A valine in one strand of subunit F, from a bacterial V-type ATP synthase, offered its backbone for pairing with a loop of the nanobody described here. Helices on either side and the target's C-terminal tail completed the site. Every statement about structure or binding below comes from calculation, with no experiment behind it.

Target sequence: MKIAIIGEKDAILGFSALGIETYPVTDAKEAGERLKNLTQNRDYATIYLTESLSSQIKELITELSDFSNIVVIPGRGESLGLARERLKKISEKALGTDVLSNEE

Starting nanobody: QVQLVESGGGSVQAGGSLRLSCAASGRTSDLKYVAWFRQAPGKERENVAVIRIKSGSTYYAESVKGRFTISRDNAKNTVYLQMNSLKPEDTAVYYCAATRENYMFPDPEEHYDYWGQGTQVTVSS

Predicted complex (target, then binder):
């Protein structure tokens, strides 16, 4: 199963180098449309979404979370770097959906 | 909306134990994380522990690992913080907080939308 990331182009550009499907969007409306399309496709174990976009579509995320694992990630700064490191490990191991389980 | 109410705070001698409770009411079925934060006088509020409600997975700040345990009772919509081997530096107001969002990093306080009023914990030498 695959993983995908939706976010601002500058935030997510580097994830394609890790073999992660990237979906750059320009606003929350486009993010919502992309998220709906990806959740209909059962090929994705997890769909990642940047914080700035997620904050504008929280109700939609809640609704779609019954059908897909949607995880919010930082969109900039040092925190985005930490997210990239974790996603690199996840994609190499094909891990599940519980991000807190990485500690064990 | 969700209401969070902390209880179980109080005064204790160093080395002692306390158990905090966070009772949740309202729409609780889609909460993703519940966390404990604390704020000592003159300091910024800091994360102490997080639990993912669905799986029971936990995270602890380094300063409390091995001494504190976060747990849940989903039937009672209550999250607990068992605090053992308490030290004077554990003195703070302890807050329960919750979020409906599944964050990759759930420890920052800005990710939490629902907050209790806080309960005082005082540890004396």
């Amino acid at each position: 199963m695959k993983i995908a990331i939706i976010g601002e182009k500058d935030a997510i550009l580097g994830f394609s180098a890790l073999g992660i499907e990237t979906y750059p969007v320009t606003d929350a409306k486009e993010a919502g449309e992309r998220l709906k399309n990806l959740t209909q496709n059962r090929d994705y174990a997890t769909i990642y979404l940047t914080e700035s976009l997620s904050s504008q579509i929280k109700e939609l995320i809640t609704e779609l979370s019954d059908f897909s694992n949607i995880v919010v990630i930082p969109g900039r700064g040092e925190s985005l770097g930490l997210a990239r490191e974790r996603l690199k490990k996840i994609s190499e191991k094909a891990l599940g959906t519980d991000v807190l389980s990485n500690e064990e | 909306q969700v209401q969070l109410v902390e209880s179980g705070g109080g005064s204790v001698q160093a080395g002692g134990s306390l158990r905090l409770s966070c009772a949740a009411s309202g729409r609780t079925s889609d909460l993703k994380y519940v966390a404990w934060f604390r704020q000592a006088p003159g300091k910024e509020r800091e994360n102490v522990a997080v639990i993912r409600i669905k799986s029971g997975s936990t995270y602890y700040a380094e300063s409390v690992k091995g001494r504190f345990t976060i747990s849940r009772d989903n039937a009672k919509n209550t999250v607990y913080l068992q605090m053992n081997s308490l030290k004077p530096e554990d003195t703070a107001v302890y807050y329960c907080a919750a979020t409906r969002e599944n964050y990759m990093f759930p420890d920052p306080e800005e990710h939490y939308d629902y907050w209790g009023q806080g309960t005082q914990v005082t540890v004396s030498s």

Numbering is sequential along each chain, rather than following an antibody scheme. The starting nanobody engaged the target through CDR3. Its Asn102 and Met104 made backbone hydrogen bonds with that valine, target Val72, and Tyr103 lay against it. Met104 also nestled among target Tyr48, Ile73, Ala83, Arg86 and Leu87, with Phe105 alongside. Binder Glu101 and Asp113 met target Lys58, and binder His111 hydrogen-bonded to target Glu51. This design was the first running best, and each trial was built on and compared with the running best of the time.

Trial 1, F105Y/D113E in CDR3, was predicted to impair binding. Phe105 had rested on target Pro74, Leu82, Ala83 and Arg86; tyrosine exchanged the packing on Leu82 for a hydrogen bond to its backbone. Glu113 kept the charge of Asp113 but lost the salt bridge to target Lys58, perhaps because its extra length misplaced the carboxylate.

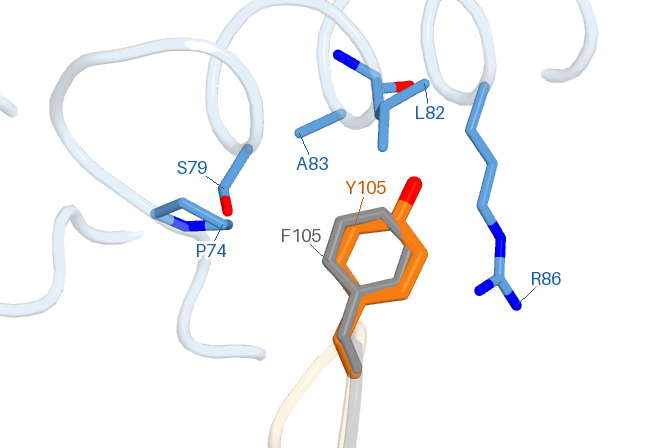
F105Y among target Pro74, Leu82, Ala83 and Arg86, with the old side chain gray, the new one orange and target residues blue, as in all close-ups. Only one of the repeated predictions is pictured each time, with dashes for its possible hydrogen bonds; the text goes by what most predictions agree on, which may be fewer bonds.

In trial 2, N102Y/F105Y/H111D was strongly disfavored by the calculation, which could not place the nanobody reliably. The replacements removed the amide that had hydrogen-bonded to target Asn69 and the Ile70 backbone, added a hydroxyl at 105, and put an acid where His111 had met target Glu51. Repulsion between the acids was a plausible cause.

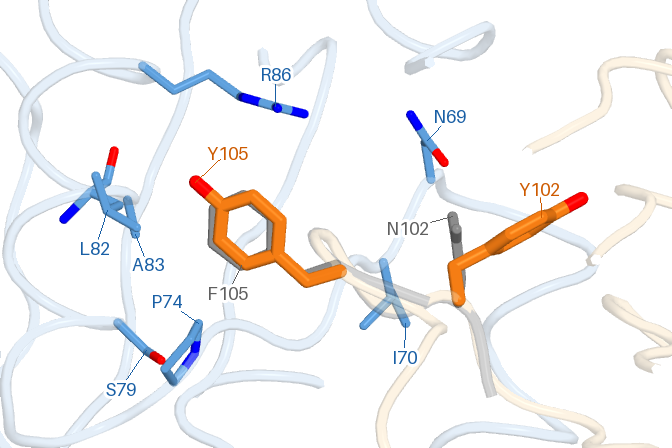
F105Y and N102Y with target Asn69, Ile70, Pro74 and Arg86.

With E101K/Y103V in trial 3, the modelled interaction got much weaker and had no dependable geometry. Binder Glu101 had lain against target Lys58, so lysine may have set two positive charges together. Valine also offered less surface than Tyr103 for covering target Val72.

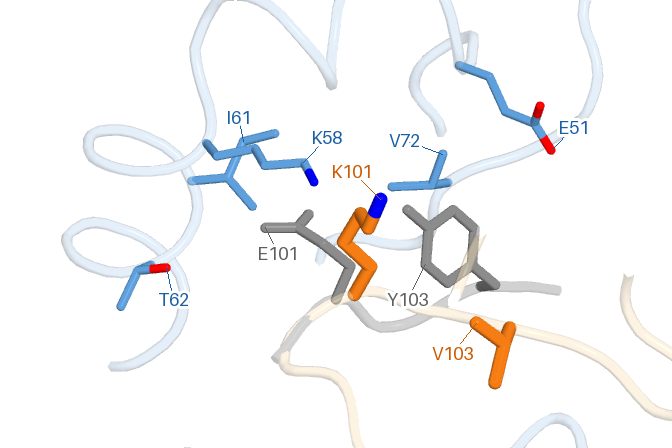
Y103V and E101K, overlaid on the earlier design's pose, near target Lys58 and Val72.

Trial 4 introduced Y59Q/M104E/H111L, and the variant was far less likely to bind, by the model. Its position on the target was uncertain. Tyr59 in CDR2 had made no lasting contact, but Met104 had filled a largely hydrophobic pocket, where burying a carboxylate would probably be costly. Leucine could not reproduce the hydrogen bond from His111 to target Glu51.

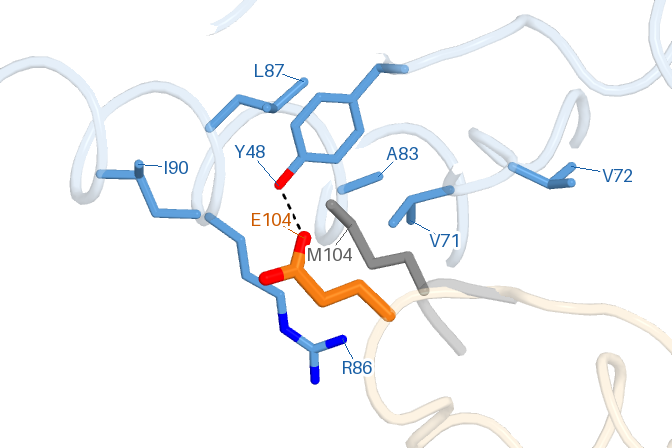
M104E among target Tyr48, Ala83, Arg86 and Leu87.

R52Q/S57H/Y59W, in trial 5, left predicted binding essentially unchanged. None of the original CDR2 side chains had touched the target consistently. Gln52 only grazed target Leu100, and His57 and Trp59 brushed target Asn102, apparently too lightly to matter.

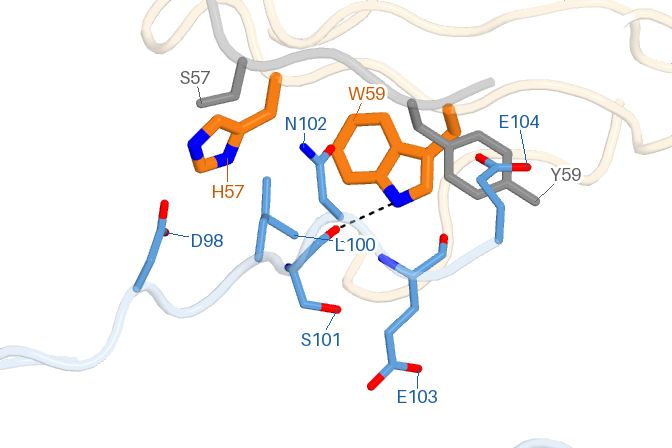
S57H and Y59W beside target Leu100, Ser101 and Asn102.

Trial 6, S57K/T58N/N102Y, was predicted to improve binding and became the running best. Binder Tyr102 gave up the asparagine's hydrogen bonds to target Asn69 and Ile70 but packed on Val71, keeping the backbone pairing with Val72. Lys57 reached target Glu103 in the tail, while Asn58 made no steady contact. The nanobody shifted, and His111 kept its hydrogen bond to target Glu51 but no longer packed against it. The ring's nonpolar contact and the lysine's reach could both have helped. The result also suggested that tyrosine alone had not caused the outcome of trial 2.

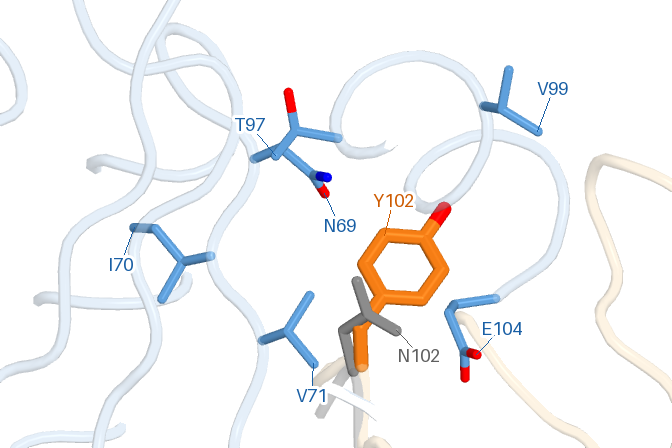
N102Y next to target Asn69, Ile70 and Val71.

Trial 7 made R52G/K57I/Y102I, which was predicted to bind far worse and yielded no trustworthy arrangement. Binder Arg52 and Lys57 had both lain against target Glu103, and their replacement stripped positive charge from beside the acidic tail. Isoleucine also removed the ring that had covered target Val71.

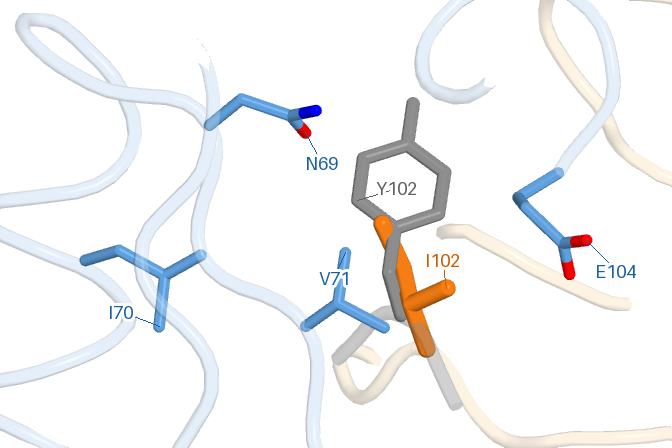
Y102I, superimposed on the earlier design's pose, near target Ile70 and Val71.

In trial 8, K57N/H111R weakened the modelled interaction. The shorter, neutral Asn57 lost touch with target Glu103. Binder Arg111 turned the histidine's hydrogen bond with target Glu51 into a salt bridge, so even a newly paired charge was not enough to put the variant ahead.

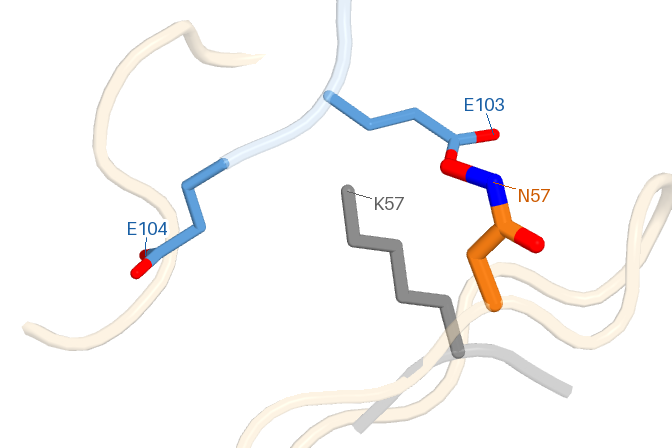
K57N beside target Glu103 and Glu104.

Y102S/F105Y, trial 9, was heavily disfavored by the calculation. Binder Ser102 still touched target Val71 and paired with Val72, though with much less surface than a ring. Tyr105 again hydrogen-bonded to the backbone of target Leu82, and lost packing on Leu82 and Arg86. The nanobody moved, and its Lys57 gained a salt bridge to target Glu104. Reduced packing plausibly outweighed the new polar contacts.

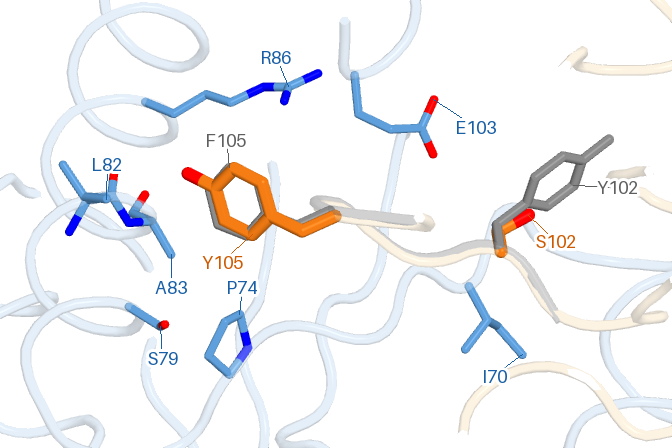
F105Y and Y102S with target Ile70, Pro74, Leu82 and Arg86.

For trial 10, R100Y/Y102N/Y103R, the prediction was much poorer binding. Tyr100 lost the faint contact of binder Arg100 with target Thr62. Asn102 recovered its original hydrogen bonds but left target Val71 uncovered. Arg103 stayed on target Val72 and formed a salt bridge with Glu51, while the His111 bond to Glu51 and the Asp113 bridge to Lys58 both disappeared. The arginine may have disrupted that polar network by competing for the glutamate.

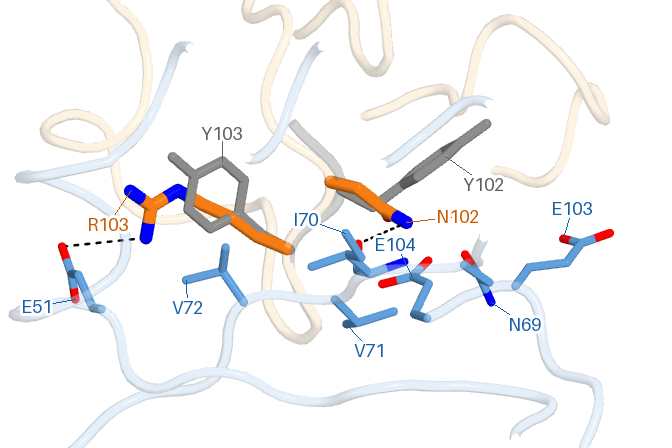
Y102N and Y103R near target Glu51, Asn69, Val71 and Val72.

Trial 11, Y33A/Y102R/Y103E, made the nanobody much less likely to bind, by the model, and left its placement unresolved. Tyr33 in CDR1 had had no regular partner. The likelier cause was the exchange of two rings for charged side chains over the nonpolar target Val71 and Val72.

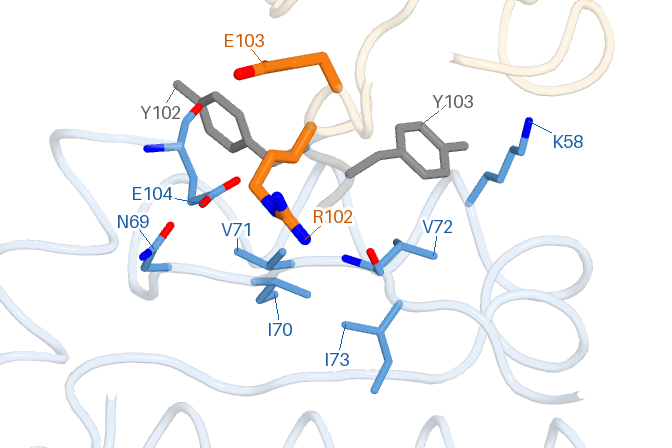
Y102R and Y103E, laid onto the earlier design's pose, by target Val71 and Val72.

R52M/K57L/F105I in trial 12 was predicted to impair binding severely, and no convincing complex emerged. Both basic residues facing target Glu103 became hydrophobic. Isoleucine kept position 105 nonpolar, but its branched shape may have been a poor substitute for the flat ring on target Pro74, Leu82, Ala83 and Arg86.

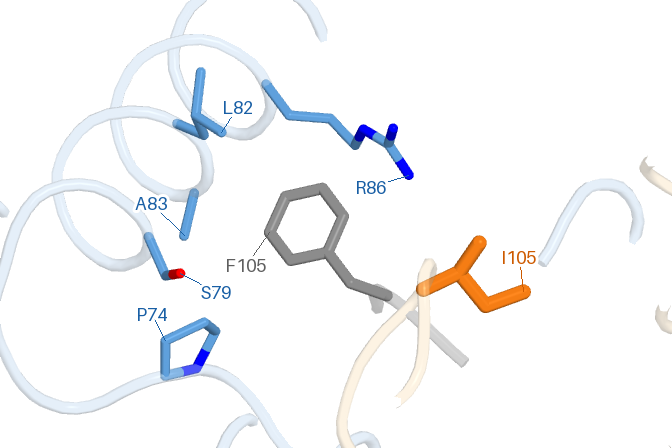
F105I, placed on the earlier design's pose, among target Pro74, Leu82, Ala83 and Arg86.

Trial 13, R52W/Y103F, was predicted to bind worse. Binder Trp52 lay against target Glu104, whereas the arginine had met Glu103, and Phe103 packed on target Val72 as tyrosine had. Losing a positive charge near the tail may have mattered, but these similar contacts did not clearly explain the decline.

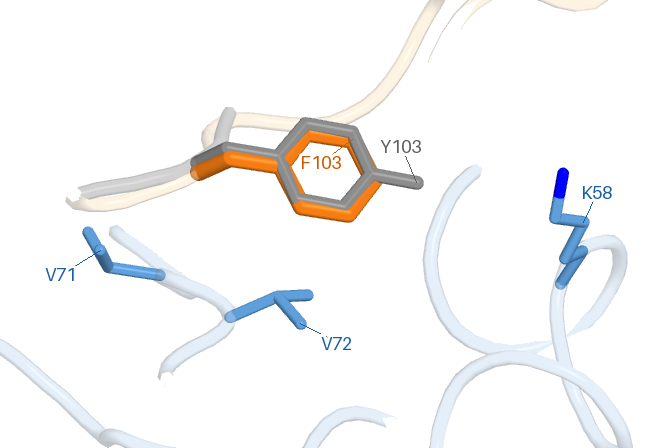
Y103F beside target Lys58, Val71 and Val72.

After K57H/Y103M/H111E in trial 14, the modelled interaction became far weaker, with no reliable docking position. The replacements shortened the side chain that had reached target Glu103 and removed a ring from target Val72. As in trial 2, an acid at 111 would be expected to repel target Glu51.

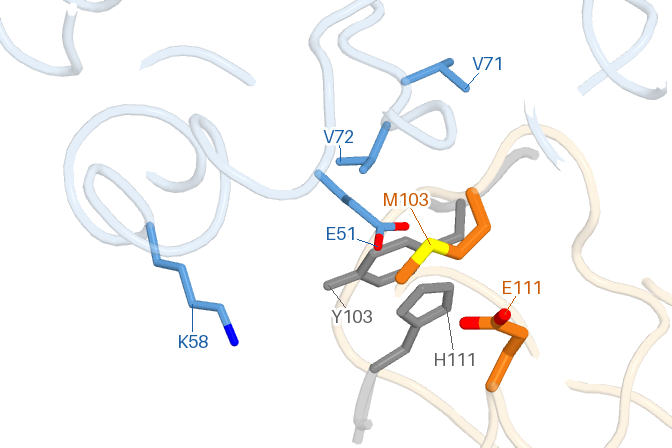
Y103M and H111E near target Glu51, Lys58 and Val72.

Trial 15 combined Y33L/Y102I/M104I and was strongly disfavored by the calculation. Ile102 kept the contacts with target Val71 and Val72. Ile104, however, lost the methionine's contact with target Tyr48 and its backbone hydrogen bond to Arg86, suggesting that a shorter, branched side chain filled the pocket less well. The nanobody shifted, bringing its Leu33 onto target Leu100 and its Ser55 and Lys57 to target Asp98, but also its Asp30 close to the like-charged target Asp66.

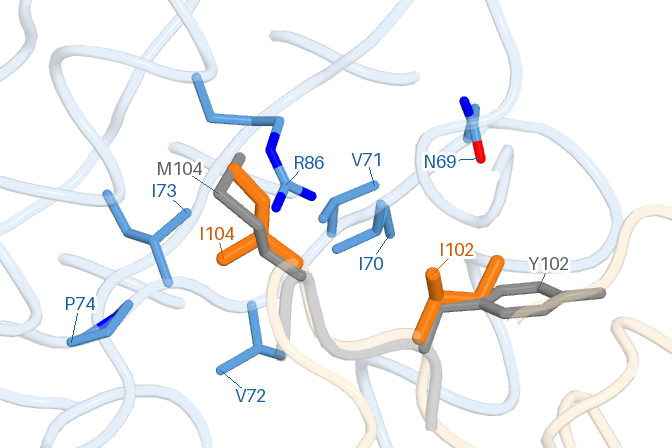
M104I and Y102I along target Val71, Val72, Ile73 and Arg86.

In trial 16, E101Y/F105D was predicted to impair binding. Binder Tyr101 kept the glutamate's packing on target Lys58 and Ile61 and added a hydrogen bond to Thr62. Asp105 retained only Pro74 among the phenylalanine's partners and sat near the negative charge of target Glu51. The nanobody settled differently, with His111 packing on Glu51 again. The damage at 105 could have masked any benefit at 101.

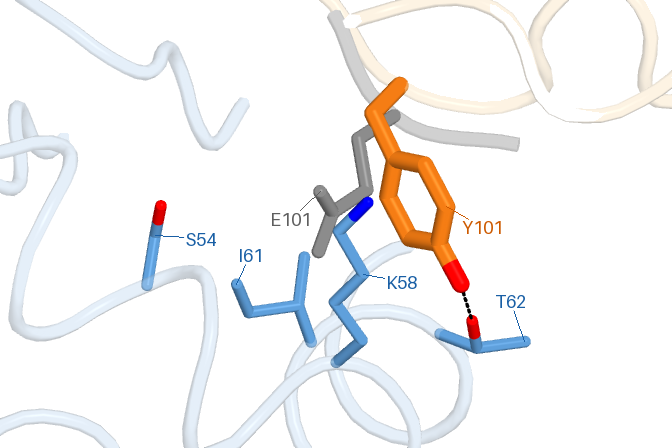
E101Y next to target Lys58, Ile61 and Thr62.

Trial 17, Y33E/N58T/E101L, strengthened the modelled interaction and was carried forward as the running best. Positions 33 and 58 made no steady contact before or after. Binder Leu101 kept the packing on target Lys58 and Ile61 and extended it to Val72, and binder Arg100 gained a salt bridge with target Glu59. Leucine probably suited this spot because isoleucine, valine and the hydrocarbon stem of a lysine form a largely nonpolar surface, although it was never tested alone.

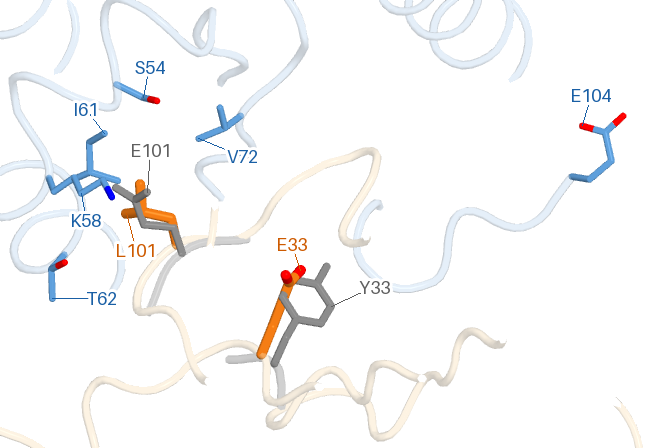
E101L and Y33E with target Lys58, Ile61, Val72 and Glu104.

D30W/Y102Q/Y103R, trial 18, was predicted to bind much worse. Trp30 in CDR1 rested on target Thr62 as aspartate had. Gln102 held on to target Val71 and Val72 but lost a contact that the tyrosine had by then formed with target Leu100. Arg103 stayed on Val72 and again bridged to target Glu51, but lay close to the positive target Lys58, which may have offset that attraction.

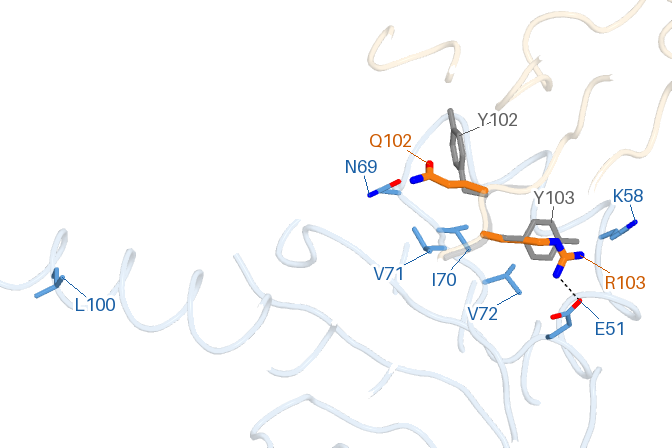
Y102Q and Y103R among target Glu51, Lys58, Val71, Val72 and Leu100.

Trial 19, K57S/R100P, was favored by the calculation and became the running best. Binder Lys57 had by then been touching target Ser101 and bridging to Glu103. Serine instead hydrogen-bonded to both the side chain and backbone of target Asp98 and packed on Leu100. Binder Arg52 gained a salt bridge to Asp98 and contact with Leu100, and Ser55 also bonded to Asp98. Pro100 gave up the bridge to target Glu59 and only skimmed Thr62, though it may have stiffened CDR3. Because Ser57 had made no steady contact in the starting design, its new role probably depended on the other replacements.

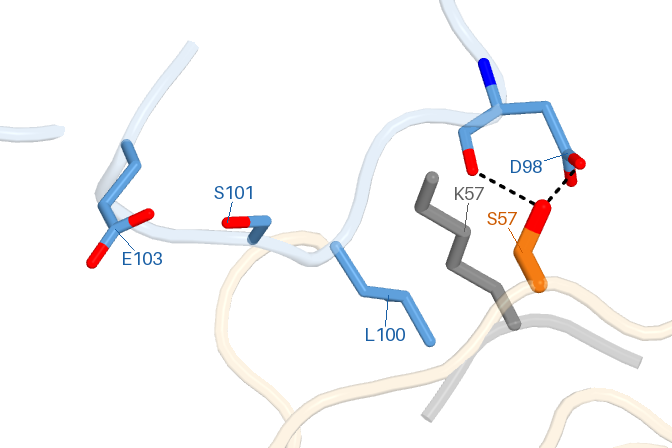
K57S beside target Asp98, Leu100, Ser101 and Glu103.

The design from trial 19 was the best overall, with a confidently modelled interface and far better predicted binding than the start. Positions 57 and 58 had returned to their original residues, leaving Y33E/R100P/E101L/N102Y as the net change.

Final nanobody: QVQLVESGGGSVQAGGSLRLSCAASGRTSDLKEVAWFRQAPGKERENVAVIRIKSGSTYYAESVKGRFTISRDNAKNTVYLQMNSLKPEDTAVYYCAATPLYYMFPDPEEHYDYWGQGTQVTVSS

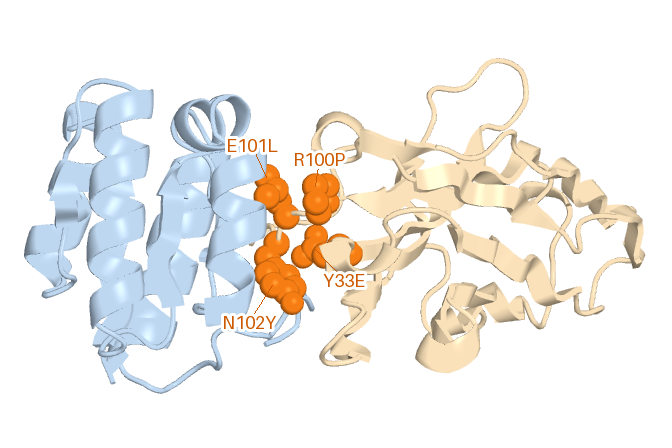
The whole final complex, with the target pale blue, the binder pale orange and the side chains that differ from the start as orange spheres.

Overall, the predictions favored a CDR3 that paired its backbone with target Val72 and covered the surrounding surface with hydrophobic side chains. On the binder, this meant leucine at 101 against target Lys58, Ile61 and Val72, and tyrosines at 102 and 103 over Val71 and Val72. It also meant a long, unbranched methionine at 104 in the pocket reaching target Tyr48, and phenylalanine at 105 against Pro74, Leu82, Ala83 and Arg86. At the edge, binder His111 and Asp113 supplied polar partners for target Glu51 and Lys58. In CDR2, the favored arrangement was a basic residue at 52 and small hydroxyl side chains at 55 and 57, gathered around target Asp98.

The predictions argued against acids at binder 104, 105 or 111, lysine at 101, and smaller or charged substitutes for the rings at 102 and 103. New salt bridges or hydrogen bonds did not rescue variants that gave up this central packing. Because every trial changed several residues, these preferences remained inferences from combinations.